# Side-chain changes in a minibinder against a Halorubraceae response regulator

The target is a Halorubraceae response regulator containing CheY-like receiver, AAA-type ATPase and DNA-binding domains, and the sequence used here may represent just one domain. Its binding site is a mostly helical surface with adjoining strands and loops, where nonpolar patches lie among charged side chains.

Target sequence: MSAPKVLLVEDSEFMSMRVVDTLEDDHEMNLTAVKTAEAARTRIETGDFDVIVVNYELPDETGIEFADSLNDSGTEPEVPVILLTGRELEPIAKEASENGITEFVYKGDHAAAEMDVLANRINVVVDAYVNTSA

The binder has 91 residues and meets this surface with its helices 3 and 4.

Starting binder sequence: MSEEEILEKEITEKLEKIEKDANYYSDEIMDEILEKLRKFSKVASRERFYYIKFYIQRVLSYAAIKGVISYDTVRKFQRQLFDIFLSFLKQ

The predicted pose of the binder on its target:
Amino acid sequence: MSAPKVLLVEDSEFMSMRVVDTLEDDHEMNLTAVKTAEAARTRIETGDFDVIVVNYELPDETGIEFADSLNDSGTEPEVPVILLTGRELEPIAKEASENGITEFVYKGDHAAAEMDVLANRINVVVDAYVNTSA
Amino acid sequence: MSEEEILEKEITEKLEKIEKDANYYSDEIMDEILEKLRKFSKVASRERFYYIKFYIQRVLSYAAIKGVISYDTVRKFQRQLFDIFLSFLKQ
Repeated sequence: MSAPKVLLVEDSEFMSMRVVDTLEDDHEMNLTAVKTAEAARTRIETGDFDVIVVNYELPDETGIEFADSLNDSGTEPEVPVILLTGRELEPIAKEASENGITEFVYKGDHAAAEMDVLANRINVVVDAYVNTSA
Repeated sequence: MSEEEILEKEITEKLEKIEKDANYYSDEIMDEILEKLRKFSKVASRERFYYIKFYIQRVLSYAAIKGVISYDTVRKFQRQLFDIFLSFLKQ
């Protein structure tokens, strides 16, 4: 049985390390981490991922702009995209409804429990969209 | 009020109560919310559906963090929520 292959797009080294350590150690996932939307697009071209987890604030563009760029044909994305943000729900929902965001995980003050929430969300999405387990 | 506005209000009122006091949460209340969401999905604009979907996801996460719902039950409801979402996108 194979672990979910996750592309993490997060420019904060500290946050990236926390997500990678927790999801790999506690939830048996396979993470690849990049810091920019451009690096993420390169990795998507050369690899196969079950889900993309992207921070809203990236140095080169927003995570929503990144997700939209993956959906050039106007069809739903082949790989689901989970957005991480602490921004208010209503404006994020409006922007997400116009772009290729599949899921949303709120970044709050509950960091450790939030990783369990993220892991559960990844597993649900992967089971529904892309099942690489045999 | 339109059916969209009525259903949205009914859902958000329950979600707000859970966020104000996690002890208001019960699996039965979440079942009610998801049933209303199924009806809402048939009348809602895309923007309002995404808003309500994300709000439910945040409240489920909050309830799990507060320990009023098990992670097995969260996973069950998240799967139902996701199935409603996929059905909404296909209509």

All structures and effects on binding described here are computed, and none is measured. Each round is compared with the reference, the best design up to that point, which is initially the starting binder.

## The flanks of the interface

Round 1 makes the change R75D in helix 4, where binder Arg75 hydrogen-bonds to target Asn120. Predicted binding is essentially unchanged, and the change is not kept. Aspartate bonds to the same asparagine, a neutral partner that can both donate and accept hydrogen bonds, which may explain why the charge reversal is tolerated.

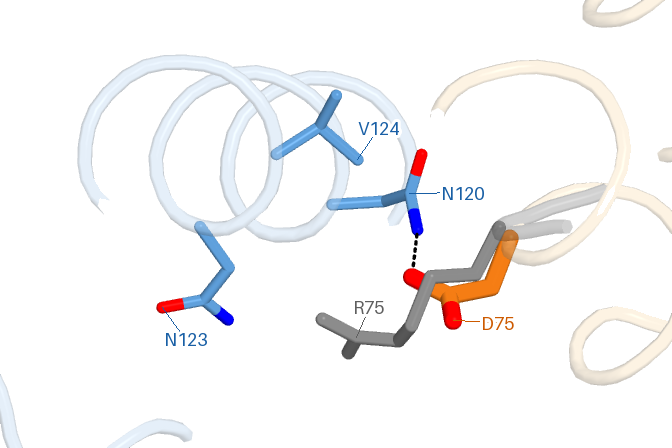
The R75D change near target Asn120, Asn123 and Val124, with the old side chain in gray, the new one in orange and target residues in blue. Here and below, any dashes link polar atoms that lie close in one sampled model; only those that persist from model to model count as bonds in the text.

Round 2 tests R48Y+L89M. Binder Arg48 forms a salt bridge with target Glu90, while binder Leu89 only grazes target Glu76. The modelled interaction gets weaker, so the reference stands. Neither new side chain holds a lasting contact with the target. Loss of the salt bridge is the likelier cause, although the changes are not tested separately.

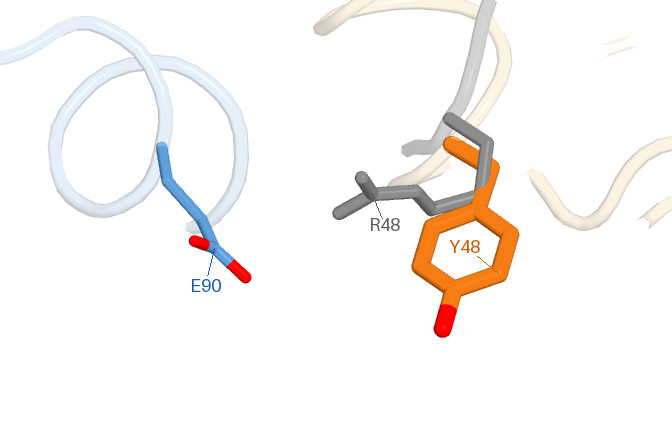
The R48Y change beside target Glu90.

In round 3, Y51F removes the hydroxyl from binder Tyr51, which rests against target Leu89, Glu90 and Ala93. This makes little difference to predicted binding, and tyrosine stays. Phenylalanine covers the same residues, suggesting that the ring supplies the useful contact.

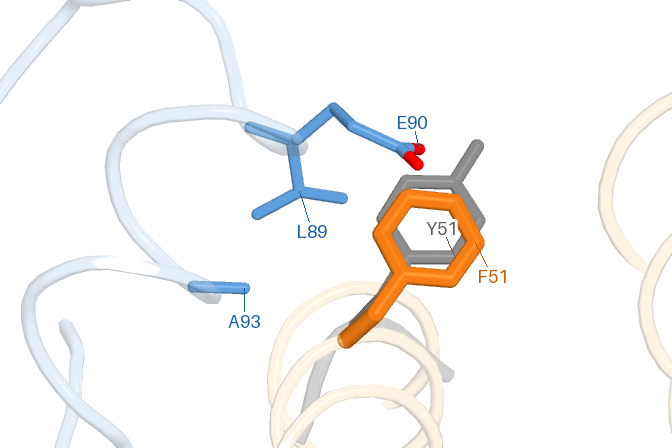
The Y51F change with target Leu89, Glu90 and Ala93.

## The center, around target Arg121

Round 4 introduces Q57K in helix 3. Binder Gln57 hydrogen-bonds to target Glu103 and lies against target Arg121. Predicted binding is greatly reduced, and the change is dropped. The variant cannot be placed reliably on the target, so its contacts are unknown. One possibility is that repulsion between lysine and target Arg121 outweighs any attraction to the glutamate.

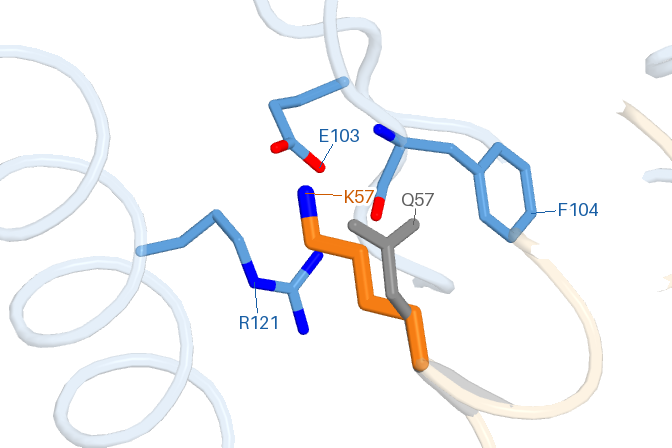
The Q57K variant laid onto the earlier design's pose, with target Glu103, Phe104 and Arg121.

Round 5 applies Q78F to binder Gln78, which touches target Val124. The modelled interaction is about as strong as before, and glutamine is retained. The ring reaches target Arg121 as well as Val124, but binder Ser61 loses its hydrogen bond to that arginine. The gain and the loss may offset each other.

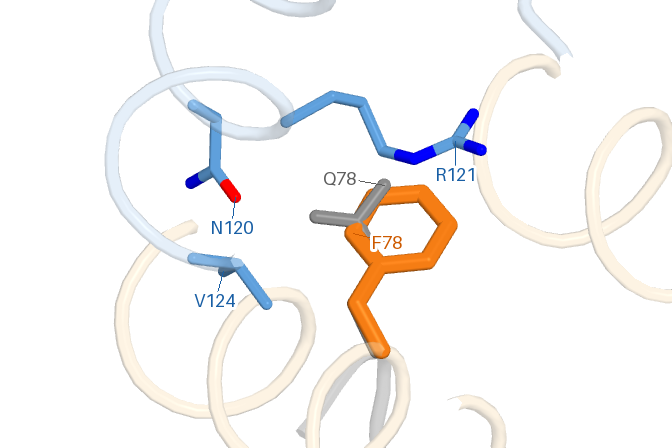
The Q78F change with target Asn120, Arg121 and Val124.

Round 6 makes Q57M, again replacing the binder glutamine that contacts target Glu103 and Arg121. Predicted binding holds roughly level, leaving the reference in place. Methionine still lies against the arginine but gives up the hydrogen bond to the glutamate. That bond therefore seems dispensable, and the contrast with the similarly sized lysine points to charge as the problem in round 4.

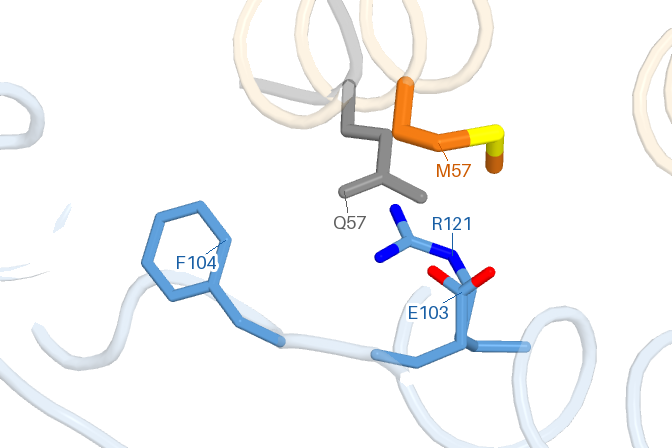
The Q57M change with target Glu103, Phe104 and Arg121.

## Along binder helix 3

Round 7 tests A64Y, at a position where binder Ala64 has no persistent contact with the target. The change is predicted to boost binding, and this variant becomes the reference. Binder Tyr64 lies against target Asp116 and Val117 and hydrogen-bonds to the aspartate. The larger side chain probably helps by spanning a gap that alanine cannot. Nearby, binder Gln78 replaces Ser61 as a hydrogen-bond partner of target Arg121.

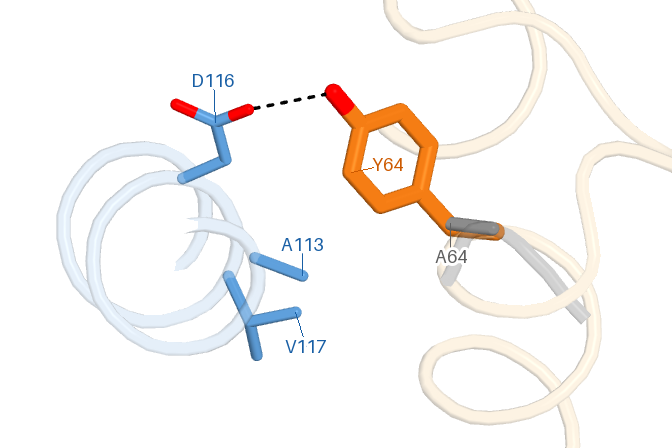
The A64Y change with target Ala113, Asp116 and Val117.

In round 8, Y51E replaces binder Tyr51, which in this reference contacts target Leu89 and Glu90. Predicted binding is reduced, and tyrosine remains. The new glutamate loses the leucine contact and puts a negative charge beside target Glu90, whose salt bridge with binder Arg48 disappears. Since phenylalanine is tolerated here, lost ring packing and charge repulsion are more plausible causes than the missing hydroxyl.

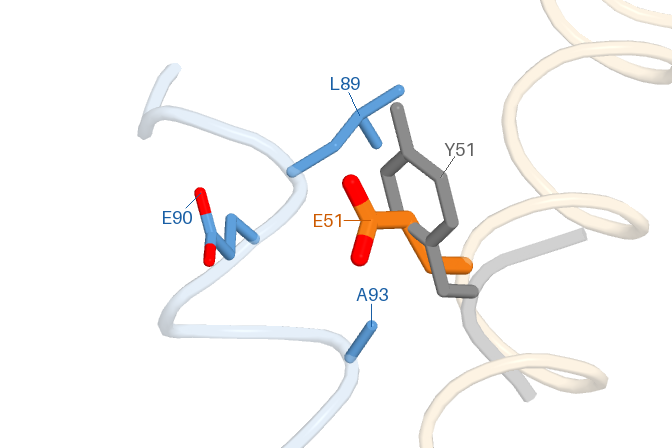
The Y51E change with target Leu89, Glu90 and Ala93.

Round 9 combines F54Y+S61Y. Binder Phe54 sits among target Leu89, Ala93, Ala96 and Phe104, and binder Ser61 touches target Val117. The pair is predicted to diminish binding and is set aside. Binder Tyr54 keeps the same neighbors, while Tyr61 adds packing against target Tyr106 and Glu114 and a hydrogen bond to the latter. These contacts do not explain the decline. Burying a hydroxyl at position 54 or crowding position 61 could be responsible.

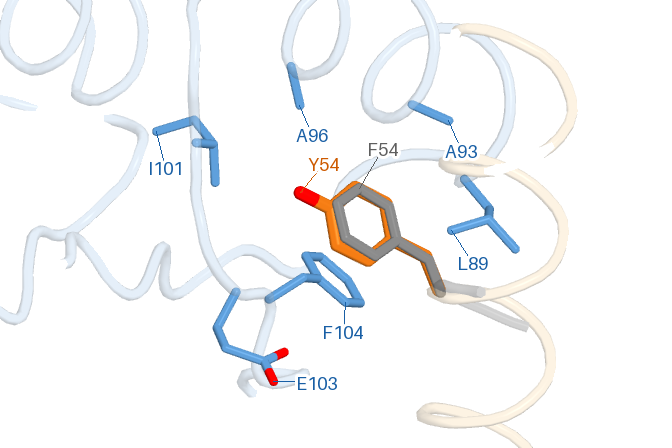
The F54Y change with target Leu89, Ala93, Ala96 and Phe104 among the surrounding residues.

Round 10 combines Q57G+S61D. Binder Gln57 now hydrogen-bonds to target Glu103 and the backbone of Phe104 while resting on Arg121, and binder Ser61 contacts target Val117. The modelled interaction gets much stronger, and both changes enter the reference.

Binder Asp61 keeps the valine contact and forms a salt bridge with target Arg121, which the new glycine hardly reaches. Binder Lys53 also no longer sits close to the like charge of that arginine. A reasonable reading is that aspartate supplies a countercharge while glycine leaves the arginine room to meet it, but neither change can be credited alone.

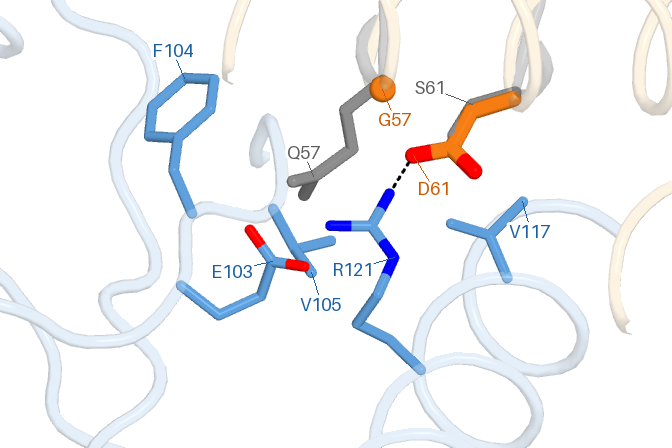
The Q57G+S61D changes with target Glu103, Phe104, Val117 and Arg121.

Round 11 makes Y55M, where binder Tyr55 leans on target Leu89. Predicted binding stays about the same, so the change is not carried forward. Methionine meets the same leucine, suggesting that this contact needs nonpolar surface more than an aromatic ring.

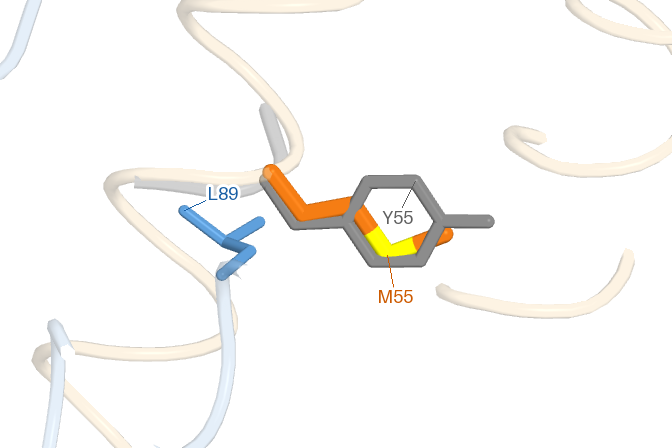
The Y55M change beside target Leu89.

## Across binder helices 3 and 4

Round 12 tests Y64D+L86K. Binder Tyr64 lies against target Asp116 and hydrogen-bonds to it, while binder Leu86 brushes target Glu76, Ala128, Tyr129 and Thr132. The modelled interaction weakens, and neither change is kept. Binder Asp64 hydrogen-bonds to target Asn120, and binder Lys86 forms a salt bridge with target Glu76. However, target Asp116 loses its contacts with binder positions 64 and 71, and the salt bridge from binder Glu47 to target Lys94 is lost. Exchanging a ring for a negative charge near an aspartate may cost more than the new bonds return, though the lysine could also contribute.

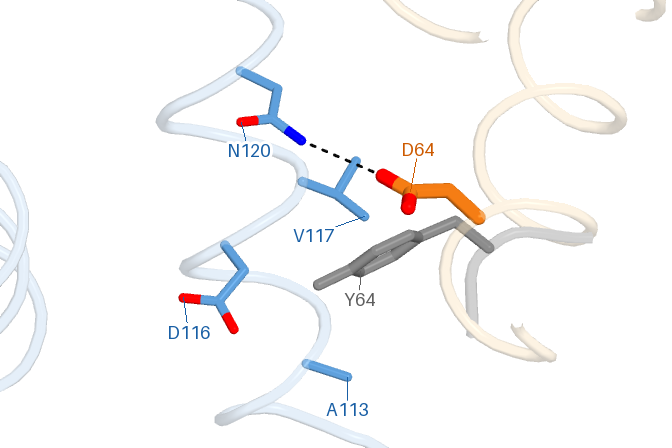
The Y64D change with target Ala113, Asp116, Val117 and Asn120.

In round 13, F85L replaces binder Phe85, which contacts target Thr102. No appreciable shift in predicted binding follows, and phenylalanine stays. Leucine preserves the contact, so a smaller hydrophobic side chain appears sufficient.

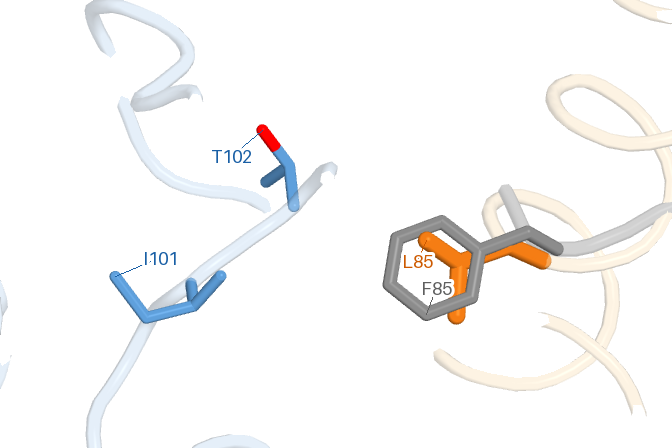
The F85L change with target Ile101 and Thr102.

Round 14 introduces V74M in helix 4, where binder Val74 makes only glancing contact with target Asn120. Predicted binding is improved, and the change joins the reference. Binder Met74 settles against target Val117 and Asn120. Its longer, flexible side chain probably fills space that the short, branched valine leaves open.

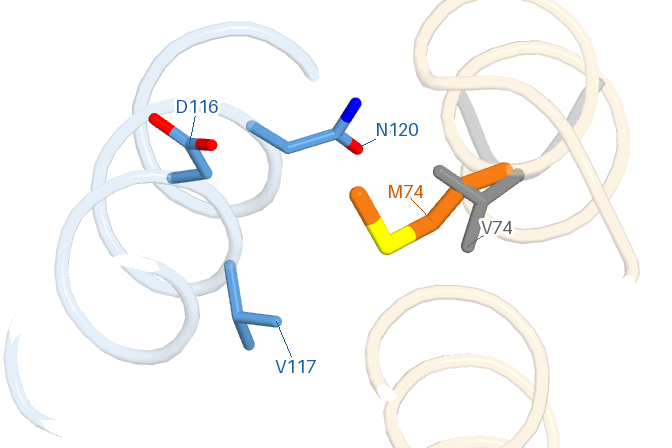
The V74M change with target Asp116, Val117 and Asn120.

Round 15 combines E47D+F54W. Binder Glu47 touches target Lys94, and binder Phe54 contacts target Leu89, Ala93, Ala96, Glu103 and Phe104. The modelled interaction is comparable to that of the reference, which is retained. Both new residues keep those contacts, and the tryptophan also reaches target Ser97 and Ile101 and hydrogen-bonds to the backbone of Thr102. Meanwhile, binder Tyr50 loses its packing against target Ala93 and Ala96, as does binder Arg46 against target Ser97. The larger ring may simply take over surface from its neighbors.

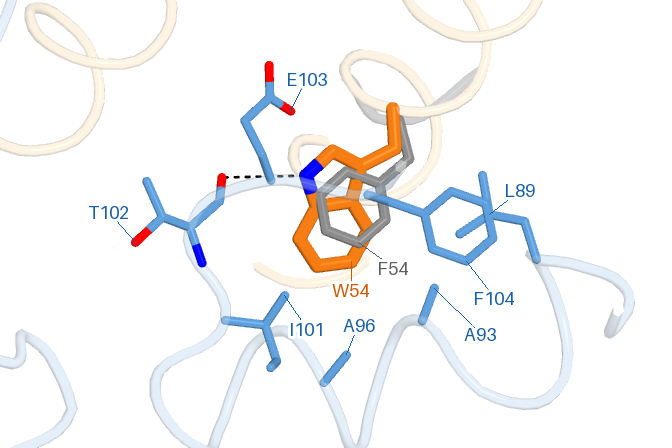
The F54W change with target Leu89, Ala93, Ala96, Ile101, Thr102, Glu103 and Phe104.

Round 16 makes R75K. In this reference, binder Arg75 rests on target Asn123 and forms a salt bridge with target Asp127. Predicted binding is effectively unchanged, and arginine is kept. Lysine preserves the salt bridge and shifts its packing to target Asn120. Together with the tolerance of aspartate in the starting binder, this suggests a permissive position.

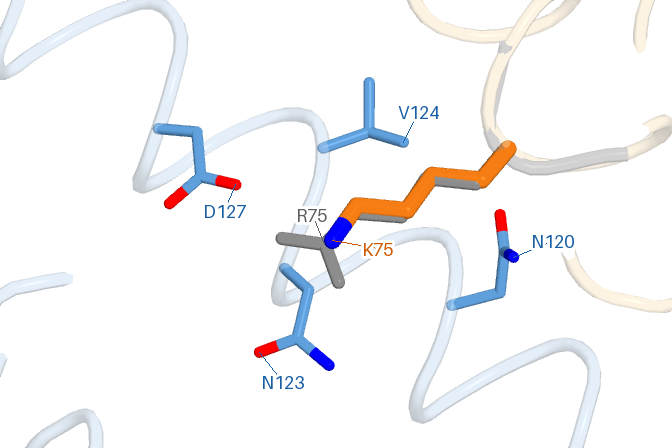
The R75K change with target Asn120, Asn123, Val124 and Asp127.

## The whole interface

The best design overall is the round 14 variant, which carries Q57G+S61D+A64Y+V74M. Its predicted binding is greatly improved over the start, and its interface is modelled with confidence.

Final binder sequence: MSEEEILEKEITEKLEKIEKDANYYSDEIMDEILEKLRKFSKVASRERFYYIKFYIGRVLDYAYIKGVISYDTMRKFQRQLFDIFLSFLKQ

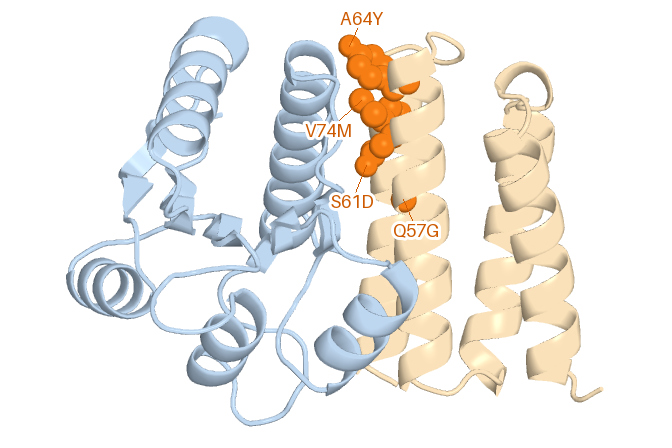
The final complex, with the target in pale blue, the binder in pale orange and the side chains that differ from the start as orange spheres.

At the center of the site, the predictions favor a binder that accommodates the positive charge of target Arg121, here through Asp61 together with Gly57. They also favor side chains long enough to reach the target helix bearing Asp116, Val117 and Asn120: a tyrosine at binder position 64 that both packs and hydrogen-bonds, and a methionine at position 74.

On the target patch formed by Leu89, Ala93, Ala96 and Phe104, the favored design keeps aromatic rings at binder positions 50, 51 and 54, with binder Arg48 pairing with target Glu90 alongside. Binder Lys53 pairs with target Glu103, and binder Phe82 covers target Val125, Ala128 and Tyr129, although neither position is varied. Binder positions 55 and 85 accept the other nonpolar side chains tried, and positions 75 and 78 also allow some latitude.

The predictions disfavor lysine at binder position 57 and glutamate at position 51, each of which would sit near a like charge on the target. With less certainty, because the changes come in pairs, they also argue against removing binder Arg48, replacing binder Tyr64 with aspartate, or placing tyrosines at both positions 54 and 61.